The target is a CsbD-like domain-containing protein.

Target sequence: MDYLRIKGNWNELKGRAKQEWADLTDDDLLYEEGREDELLGRIQTRTGRTRDEIRDWFDRQLDML

Starting antibody Fv, with VH and VL each numbered sequentially: VH: EVQLQQSGAELVKPGSSVKISCKTSGDDFTIHRMNWVKQSHGKSLEWIGNIFAFFGYARYNQKFKGKATLTVDKSSSTAYIQLNSLTSEDSAVYYCARKPIGKKKLGAYAFDYWGQGTTLTVSS VL: DIVMTQSPASLSASVGDTVTITCRASEFIRNSLTWYQQKQGGSPQLLVYAADNLADAVPSRFSGSGSGTQFSLKINRLQPEDFGTYYCQHVDYSSSAFGGGTKLEIK

A model of the two together, with the target as the first chain:
């Protein structure tokens, strides 16, 4: 259920991420259940942000839904 | 129905480490921020930290940095707290407690489900 | 760090009394204040969230009030089952703080 809930909000989170980090592409933001660490790695590579900065940002966005 | 089931009581020697588990079960599986709380005899509740399971991102009360490590195993719906370099000061009841995601529901302000508590005794 | 200062630390009262417990935040927290009851041997149980909203199945003799930095929990017509320890809490996504607790004992 949580993965479906996160998946259901992913288009919103993806849109916010592209606004925050304009260099992100749809391929960078491809979400697949169970592959969240790979997603994090792609965002880190594209943005140059630390993993903690990216995780904190996403955690904050989920709290604002 | 959502339940948080913690591992059993621990009696350990000073200087050792312990790992306490908190397994979530229920009709609907929900990944939330899992919080850990310490309650010493005669003392208030102390927030240790939380972990957001989606990325495995943990935050800590400054008092507990270096003492506690929070992890999650998403495949088993289990959160863990590891406590290191134990002293008698670490003897307490430890609770896991879940906070729902978002601001729209009552749970945005509260821990809606609590584990039964795990008693840790560090005896010299 | 936000510090929650709760008073009194302990309180003796009789069945039928009305009591008030207070909690102060060291910073402005708007209405992000929660009250819990913990009976002996049990886990904390939610009473009031968002300063003044009763949780499900909580008797109407409980009420919360306040905003900003000063908050109160009021219990009217105390019942035998109301004795225990009460905690206030502030939480956001990154942290949480509890008040020191108020032990409510039978007189």
């Amino acid at each position: 259920m949580d993965y479906l809930r996160i998946k259901g909000n992913w288009n919103e989170l993806k849109g916010r991420a592209k606004q925050e980090w304009a260099d992100l592409t749809d391929d960078d933001l491809l979400y697949e259940e169970g592959r969240e660490d790979e997603l994090l790695g792609r965002i880190q590579t594209r943005t140059g942000r630390t993993r903690d900065e990216i995780r904190d940002w996403f955690d904050r966005q989920l709290d604002m839904l | 129905e959502v339940q948080l089931q913690q591992s059993g009581a621990e009696l350990v020697k000073p200087g050792s480490s312990v790992k306490i588990s908190c397994k979530t079960s229920g009709d609907d599986f929900t990944i939330h921020r899992m919080n850990w709380v310490k309650q010493s005899h005669g003392k208030s509740l102390e927030w240790i930290g939380n972990i957001f399971a989606f990325f495995g991102y943990a935050r800590y009360n400054q008092k507990f940095k270096g003492k506690a490590t929070l992890t999650v195993d998403k495949s088993s719906s289990t959160a863990y707290i590891q406590l290191n370099s134990l002293t008698s000061e670490d003897s307490a009841v430890y609770y896991c407690a879940r906070k729902p995601i978002g601001k729209k529901k009552l749970g945005a302000y509260a821990f809606d489900y609590w584990g039964q508590g795990t008693t840790l005794t560090v005896s010299s | 760090d936000i510090v929650m200062t709760q008073s009194p630390a302990s309180l003796s009262a009789s069945v039928g009394d009305t009591v008030t417990i207070t909690c102060r935040a060291s910073e402005f927290i708007r209405n992000s204040l929660t009250w819990y009851q913990q009976k002996q041997g049990g886990s904390p149980q939610l009473l009031v969230y968002a300063a003044d909203n009763l949780a499900d199945a909580v008797p109407s003799r409980f009420s919360g009030s306040g905003s900003g930095t000063q908050f109160s929990l009021k219990i009217n017509r105390l019942q035998p089952e109301d004795f225990g320890t009460y905690y206030c809490q502030h939480v956001d996504y990154s942290s949480s703080a509890f008040g020191g607790g108020t032990k409510l004992e039978i007189k």

Every structure and binding verdict here comes from computation, not experiment.

## Trial 1: CDR-H2 and CDR-H3

What happens when VH Phe54 goes to Leu and VH Lys103 to Arg?

Result: Predicted binding is about unchanged. Phe54 lies against target Ile6, Tyr31 and Glu36, while Lys103 only grazes target Asp63 and Leu65. The variant cannot be placed reliably, so its contacts are unknown, and the starting sequence remains the working design.

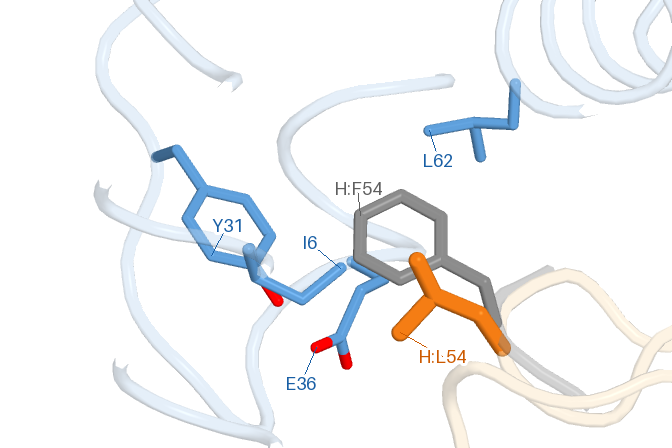
VH Phe54 to Leu near target Ile6, Tyr31, Glu36 and Leu62, with the old side chain gray, the new one orange and target residues blue. In every panel, a dashed line is a polar contact in that particular model; the description keeps to bonds found in a majority of the models.

## Trial 2: VH position 52

What does VH Phe52 to Met do on its own?

Result: The modelled interaction gets much stronger, and Met52 enters the working design. Like the ring it replaces, it rests on target Asp59 and Leu62. Elsewhere, VH Asp27 gains a salt bridge to target Arg5 and VH Ile101 reaches target Ile6, although VH Lys99 loses its bridge to target Asp63. A slimmer, flexible side chain may let the neighbouring loops settle better.

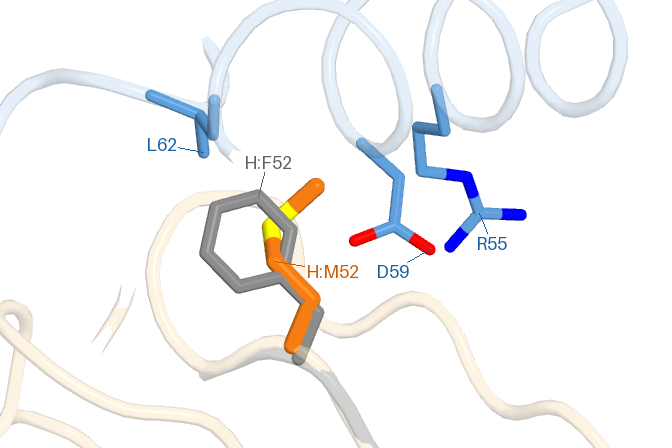
VH Phe52 to Met beside target Arg55, Asp59 and Leu62.

## Trial 3: Changing charges

How does the design respond to VH Phe55 to Asp, VH Asp112 to Leu and VL Tyr93 to Arg?

Result: Together they are predicted to weaken binding greatly, leaving no dependable pose. Phe55 sits among target Glu36, Leu39, Leu40, Arg55 and Phe58, a largely oily site that probably disfavors a carboxylate. Leucine cannot reproduce Asp112's hydrogen bond to target Tyr3, and Arg93 could repel target Arg60. Any of these might contribute.

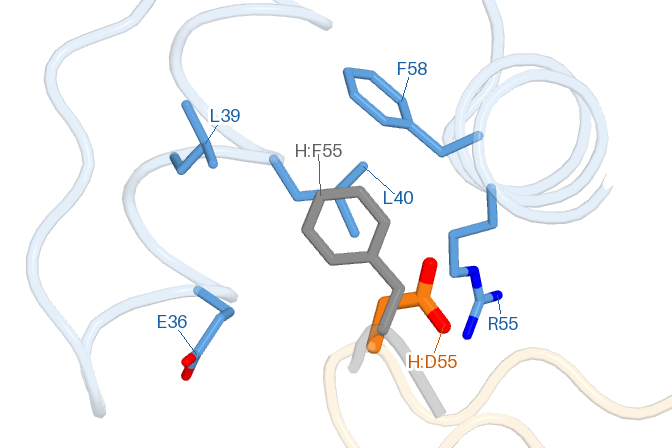
VH Phe55 to Asp, laid onto the earlier pose, with target Glu36, Leu39, Leu40, Arg55 and Phe58.

## Trial 4: Leucines and a proline

What about VH Phe54 to Leu, VH Ala58 to Pro and VH Ile101 to Leu?

Result: The modelled interaction gets stronger, and all three are carried forward. Leu54 keeps target Ile6 and Glu36 but gives up Tyr31 and Leu39. Leu101 keeps target Leu4 and Leu62 but leaves Ile6. Position 58 has no lasting contact either way. These contacts do not explain the gain, though proline might stiffen CDR-H2.

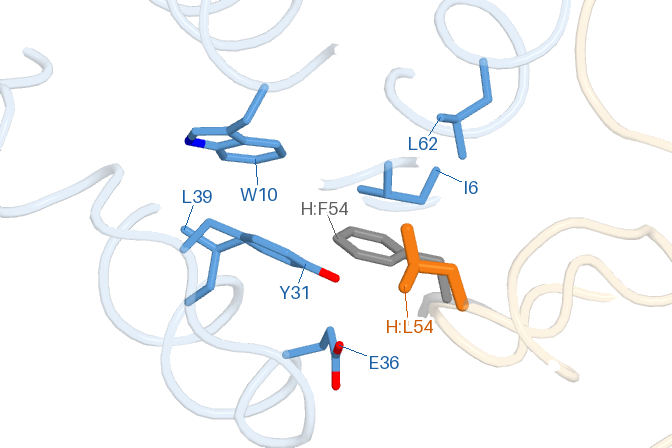
VH Phe54 to Leu among target Ile6, Trp10, Tyr31, Glu36, Leu39 and Leu62.

## Trial 5: CDR-H1 and CDR-H2

Suppose VH Ile31 goes to Leu, VH Arg33 to Ser and VH Met52 to Val?

Result: Predicted binding weakens sharply, and no trustworthy pose emerges. Arg33 forms salt bridges with target Asp59 and Asp63, which short, neutral serine cannot replace. Valine may also fall short of target Leu62, and Ile31's fit against target Tyr3 and Arg5 may be disturbed.

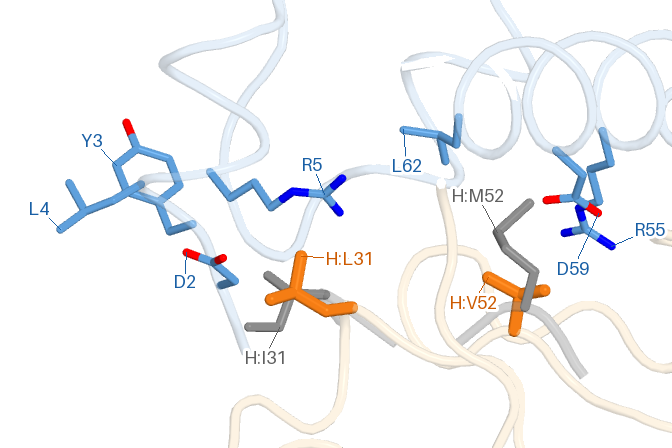
VH Ile31 to Leu and Met52 to Val, with target Asp2, Tyr3, Leu4, Arg5, Arg55, Asp59 and Leu62.

## Trial 6: Polar side chains

What follows from VH Tyr57 to Thr, VH Asp112 to Ser and VL Tyr93 to His?

Result: The modelled interaction gets much weaker. Tyr57 covers target Asp52, Arg55, Asp56 and Asp59 and hydrogen-bonds to Asp56, whereas threonine merely brushes Arg55. Ser112 loses the bond to target Tyr3. His93 gains a hydrogen bond to target Asp63 but leaves Arg60, and the pose shifts. The smaller side chains seem to surrender more than they gain.

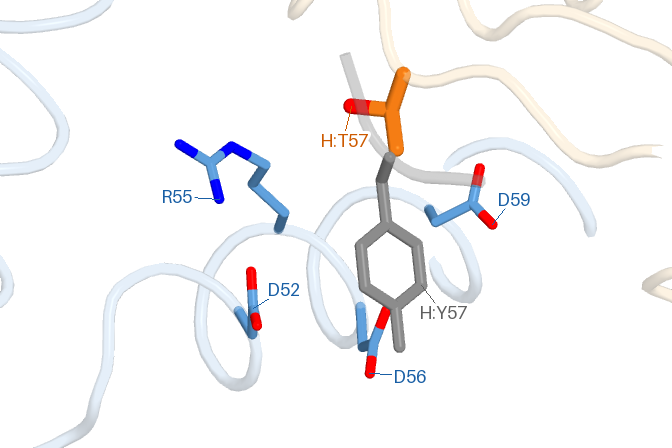
VH Tyr57 to Thr facing target Asp52, Arg55, Asp56 and Asp59.

## Trial 7: Across the VH loops

How do VH Ile31 to Leu, VH Tyr57 to Leu and VH Lys104 to Asn fare?

Result: They are predicted to weaken binding substantially. The binder moves, taking position 31 from target Tyr3 and Arg5 to Asp2 and Ile6. Leu57 retains only target Arg55, and Asn104 loses a faint touch on target Leu65. Backbone hydrogen bonds from VH Phe55 and Gly56 to target Arg55 also vanish, so the cost may lie in the overall seating.

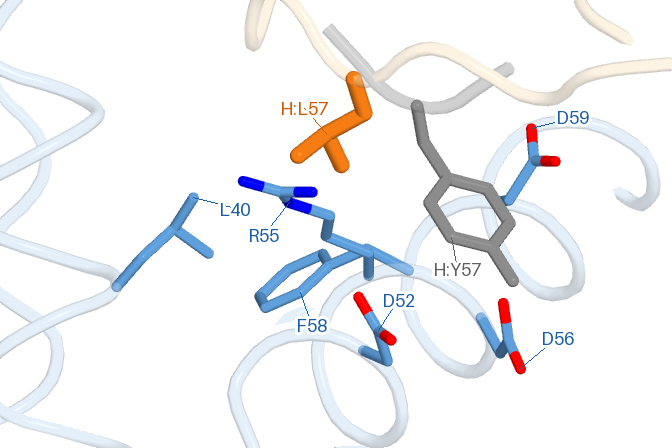
VH Tyr57 to Leu with target Leu40, Asp52, Arg55, Asp56, Phe58 and Asp59.

## Trial 8: VH positions 27, 56 and 113

What is the effect of VH Asp27 to Glu, VH Gly56 to Phe and VH Tyr113 to His?

Result: The modelled interaction gets weaker. Glu27 keeps the charge but loses the salt bridge to target Arg5, suggesting that length matters. Phe56 preserves the backbone bond to target Arg55 without adding packing. His113 loses a light contact with target Tyr3, and VH Arg98 no longer hydrogen-bonds to that tyrosine.

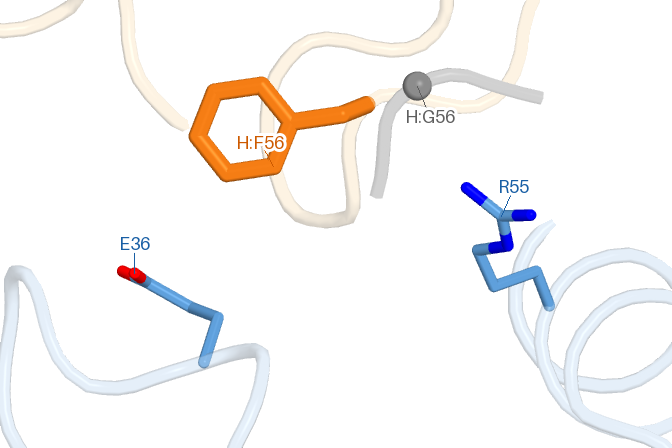
VH Gly56 to Phe near target Glu36 and Arg55.

## Trial 9: Aromatic rings

What comes of pairing VH Ile31 to Phe with VH Phe55 to Tyr?

Result: The pair is predicted to weaken binding greatly, with no reliable pose to inspect. Position 31 gains bulk where isoleucine meets target Tyr3 and Arg5. Position 55 gains a hydroxyl, which might lack a partner beside target Leu39, Leu40 and Phe58. This trial cannot separate the two effects.

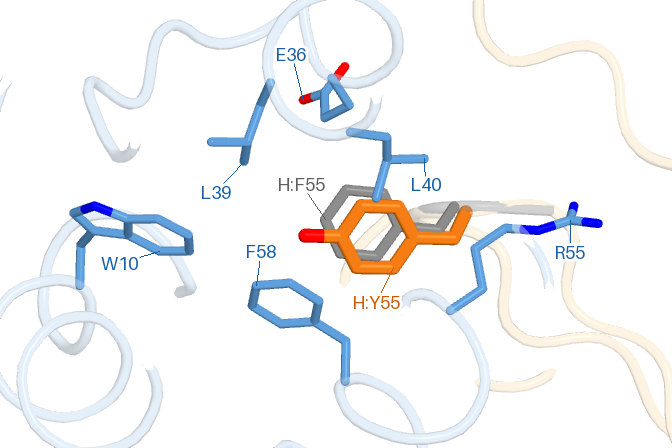
VH Phe55 to Tyr, laid onto the earlier pose, with target Trp10, Glu36, Leu39, Leu40, Arg55 and Phe58.

## Trial 10: VH positions 31 and 106

And if VH Ile31 to Phe comes with VH Leu106 to Pro?

Result: The modelled interaction gets stronger, and both join the working design. In a shifted pose, Phe31 trades target Tyr3 and Arg5 for Ile6, Asn9, Trp10, Leu13, Tyr31 and Leu65, a mostly hydrophobic patch suited to a ring. Position 106 stays off the target, though proline could reshape CDR-H3. This casts suspicion on VH Tyr55 in trial 9, without proving it responsible.

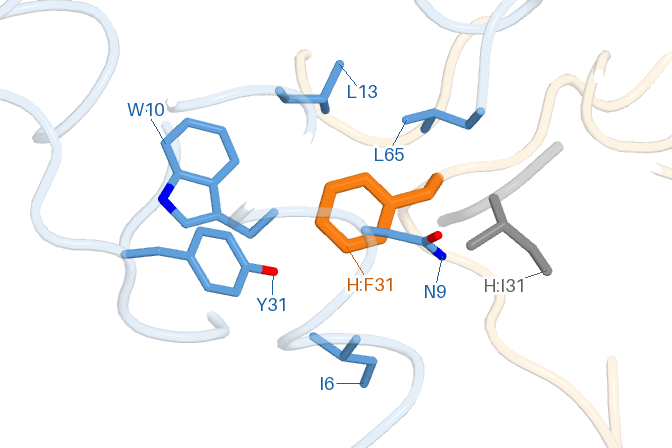
VH Ile31 to Phe, with the old binder laid onto the new pose, among target Ile6, Asn9, Trp10, Leu13, Tyr31 and Leu65.

## Trial 11: Larger side chains

Where do VH Phe55 to Trp, VH Gly56 to Glu and VH Lys103 to Phe lead?

Result: Predicted binding weakens. Trp55 keeps the old packing partners, adds target Ile54 and hydrogen-bonds to the target Glu36 backbone, while Glu56 finds no partner. Phe103 still touches target Glu12 and Leu65 but forfeits lysine's salt bridge to the first and backbone bond to the second. Those losses may outweigh anything the larger ring offers.

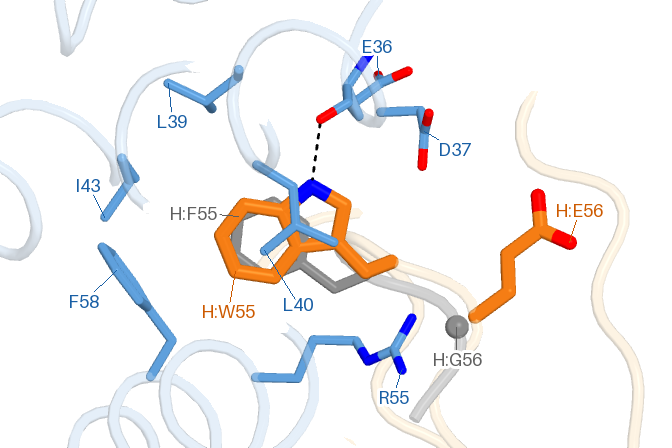
VH Phe55 to Trp and Gly56 to Glu, with target Glu36, Asp37, Leu39, Leu40, Ile43, Arg55 and Phe58.

## Trial 12: Both chains

What do VH Tyr57 to Leu, VH Lys105 to Gly and VL Ser94 to Lys bring?

Result: They are predicted to strengthen binding, and the working design takes all three. Leu57 leaves target Asp56 and Asp59, keeps Arg55 and finds a hydrophobic partner in Leu40. VH Leu54 reaches target Phe58, and the VH Pro58 backbone bonds to target Arg55. Positions 105 and 94 have no stable contacts before or after. Leu57 misses target Leu40 in trial 7, so its value probably depends on the pose and the accompanying substitutions.

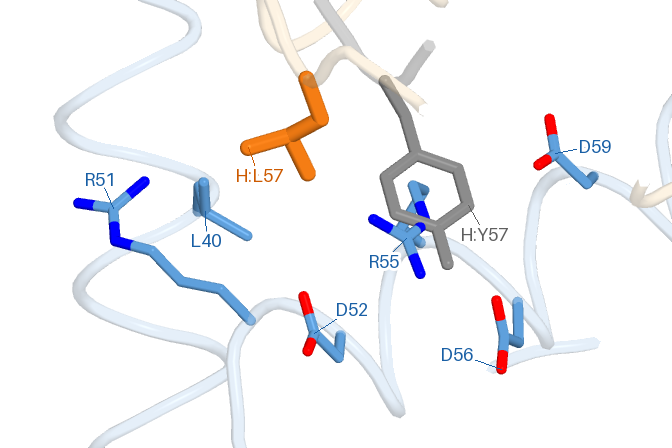
VH Tyr57 to Leu with target Leu40, Arg51, Asp52, Arg55, Asp56 and Asp59.

## Trial 13: VH positions 31 and 108

How do VH Phe31 to Val and VH Ala108 to Tyr compare?

Result: The modelled interaction gets far weaker. Val31 abandons target Ile6, Asn9, Trp10 and Leu13 and touches only Arg5, presumably being too short to fill the patch. Tyr108, despite its size, only skims target Asp63, against which alanine packs.

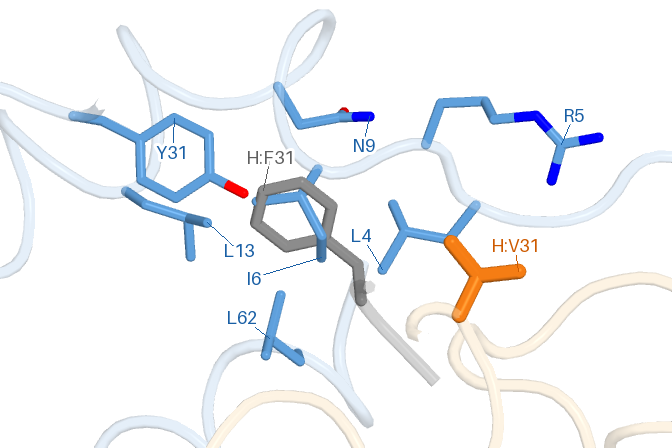
VH Phe31 to Val with target Leu4, Arg5, Ile6, Asn9, Leu13, Tyr31 and Leu62.

## Trial 14: CDR-H3 and VL

What happens with VH Lys103 to Arg, VL Asp52 to Ser and VL Asp92 to Thr?

Result: Predicted binding becomes much weaker. Arg103 loses the packing on target Leu65, and its backbone bond moves from there to target Asp63. VH Leu57 also leaves target Leu40. The VL positions have little direct contact to lose. Arg103 is part of a neutral outcome in trial 1, so any penalty from it may be specific to this pose.

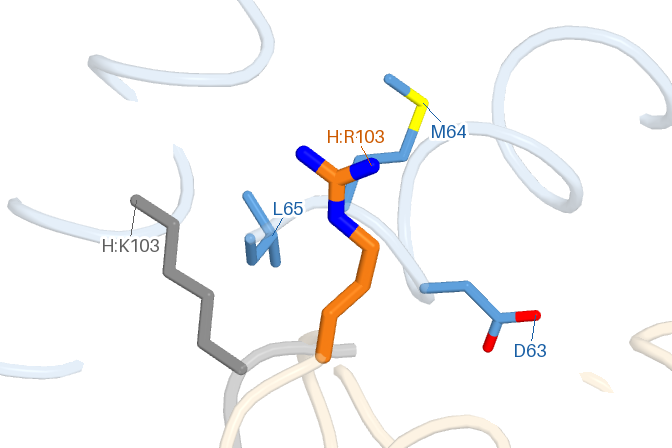
VH Lys103 to Arg beside target Asp63, Met64 and Leu65.

## Trial 15: CDR-H1 and CDR-H3

Suppose VH Phe31 goes to Tyr, VH Lys99 to Glu and VH Gly102 to Thr?

Result: The modelled interaction weakens greatly, and the pose shifts. VH Tyr31 hydrogen-bonds to target Tyr31 but keeps only Ile6 of the old patch. Glu99 reverses a charge and loses the salt bridge to target Asp63. Thr102 loses glycine's backbone bonds to target Leu62 and Leu65, perhaps because this close approach leaves no room for a side chain.

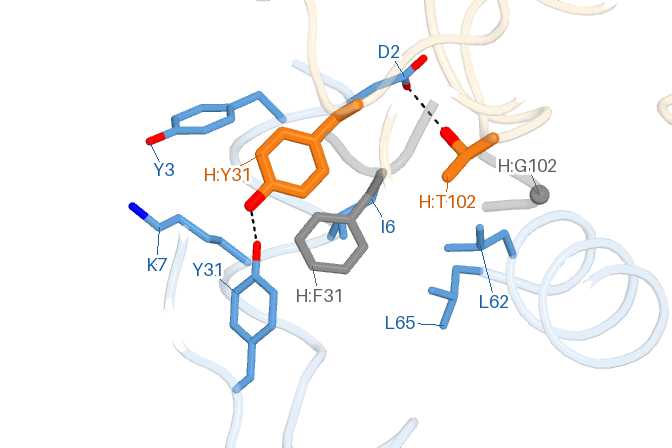
VH Phe31 to Tyr and Gly102 to Thr, with target Asp2, Tyr3, Ile6, Lys7, Tyr31, Leu62 and Leu65.

## Trial 16: VH positions 55 and 101

What do VH Phe55 to Arg and VH Leu101 to Glu do?

Result: They are predicted to weaken binding severely, and the variant has no credible pose. Phe55 nestles against target Leu39, Leu40 and Phe58, and Leu101 against target Leu62 and Leu65. Burying charges at such sites is likely to be costly, even with target Glu36 near the arginine.

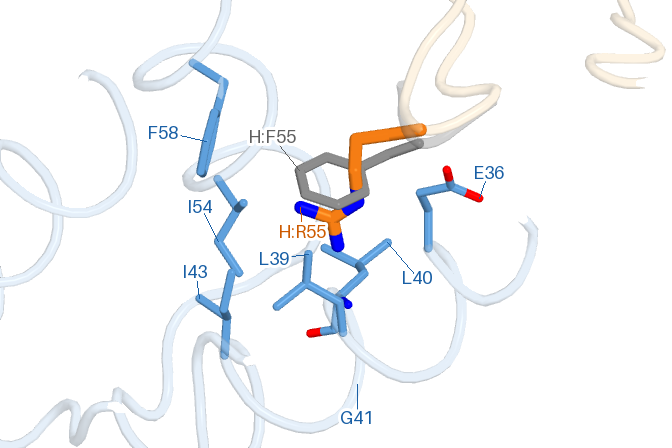
VH Phe55 to Arg, laid onto the earlier pose, with target Glu36, Leu39, Leu40, Gly41, Ile43, Ile54 and Phe58.

## Trial 17: VH positions 31, 55 and 103

How does the design take VH Phe31 to Tyr, VH Phe55 to Leu and VH Lys103 to Ser?

Result: The modelled interaction gets much weaker. VH Tyr31 keeps most of its patch and hydrogen-bonds to the backbone of target Ile6 and Trp10. Leu55 retains target Glu36 and Phe58 but loses Leu39 and Leu40. Ser103 hydrogen-bonds to target Leu65 but no longer packs against it. New hydrogen bonds apparently fail to repay the lost packing.

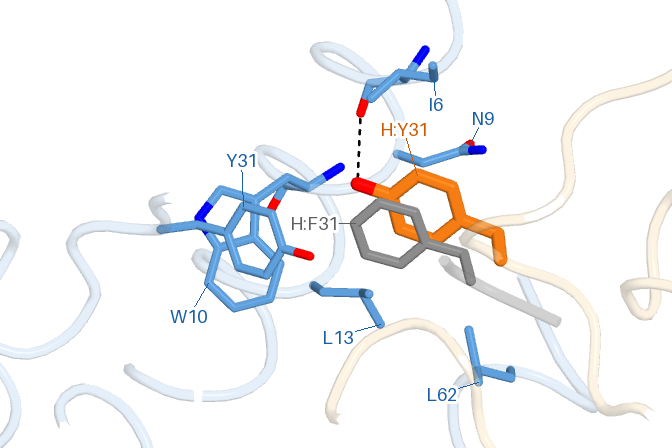
VH Phe31 to Tyr among target Ile6, Asn9, Trp10, Leu13, Tyr31 and Leu62.

## Trial 18: VH positions 33 and 101, VL position 92

What follows from VH Arg33 to Ala, VH Leu101 to Gly and VL Asp92 to Tyr?

Result: This combination is predicted to weaken binding greatly. Ala33 loses the salt bridges to target Asp59 and Asp63, the backbone bond to Asp59 and the packing on Leu62. Gly101 leaves target Leu65 and scarcely reaches Leu62, while Tyr92 makes no lasting contact. Stripping both charge pairing and hydrophobic cover from this region probably explains the drop.

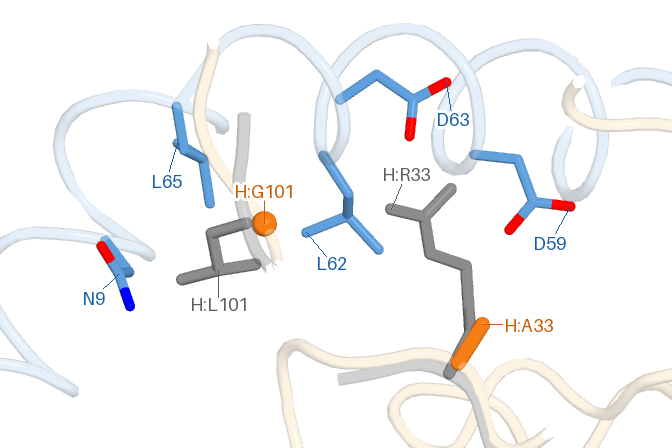
VH Arg33 to Ala and Leu101 to Gly, with target Asn9, Asp59, Leu62, Asp63 and Leu65.

## What the predictions favor

The best design is the working design from trial 12, which combines the substitutions of trials 2, 4, 10 and 12. Its modelled interaction is much stronger than the starting design's, and its interface is predicted with confidence.

Final sequence: VH: EVQLQQSGAELVKPGSSVKISCKTSGDDFTFHRMNWVKQSHGKSLEWIGNIMALFGLPRYNQKFKGKATLTVDKSSSTAYIQLNSLTSEDSAVYYCARKPLGKKGPGAYAFDYWGQGTTLTVSS VL: DIVMTQSPASLSASVGDTVTITCRASEFIRNSLTWYQQKQGGSPQLLVYAADNLADAVPSRFSGSGSGTQFSLKINRLQPEDFGTYYCQHVDYKSSAFGGGTKLEIK

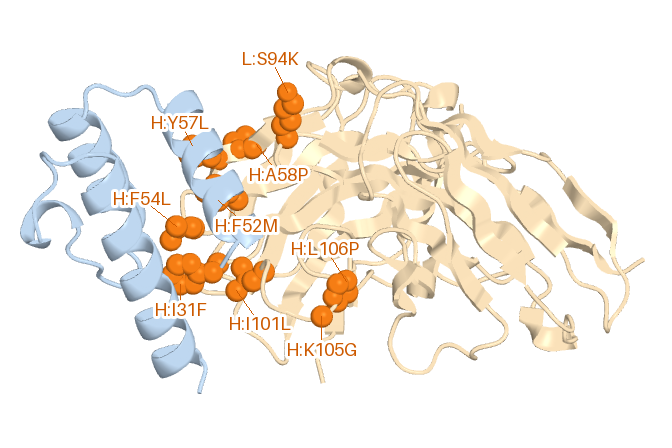
The whole final complex, with the target pale blue, the binder pale orange and side chains that differ from the start as orange spheres.

The predictions favor well-fitted hydrophobic side chains: VH Phe31 against target Ile6, Trp10 and Leu13; VH Phe55 against target Leu39, Leu40 and Phe58; and VH Leu101 against target Leu62 and Leu65. Around target Leu40, Phe58 and Leu62, they favor the nonaromatic VH Met52, Leu54 and Leu57. Only Met52 is tested alone, so the other preferences are inferred from combinations.

They also favor matched charges, with VH Arg33, Arg59, Lys74 and Lys99 meeting the target's acidic Glu36, Asp56, Asp59 and Asp63, and VH Asp27 meeting target Arg5. VH Gly102 and Lys103 bond backbone to backbone with the end of the target chain, and VL Tyr93 covers target Asp56, Asp59 and Arg60.

The changes to avoid, by these predictions, are charges at VH 55 or 101, smaller side chains or added hydroxyls at VH 31 or 55, loss of the positive charge at VH 33 or 99, and bulk at VH 102.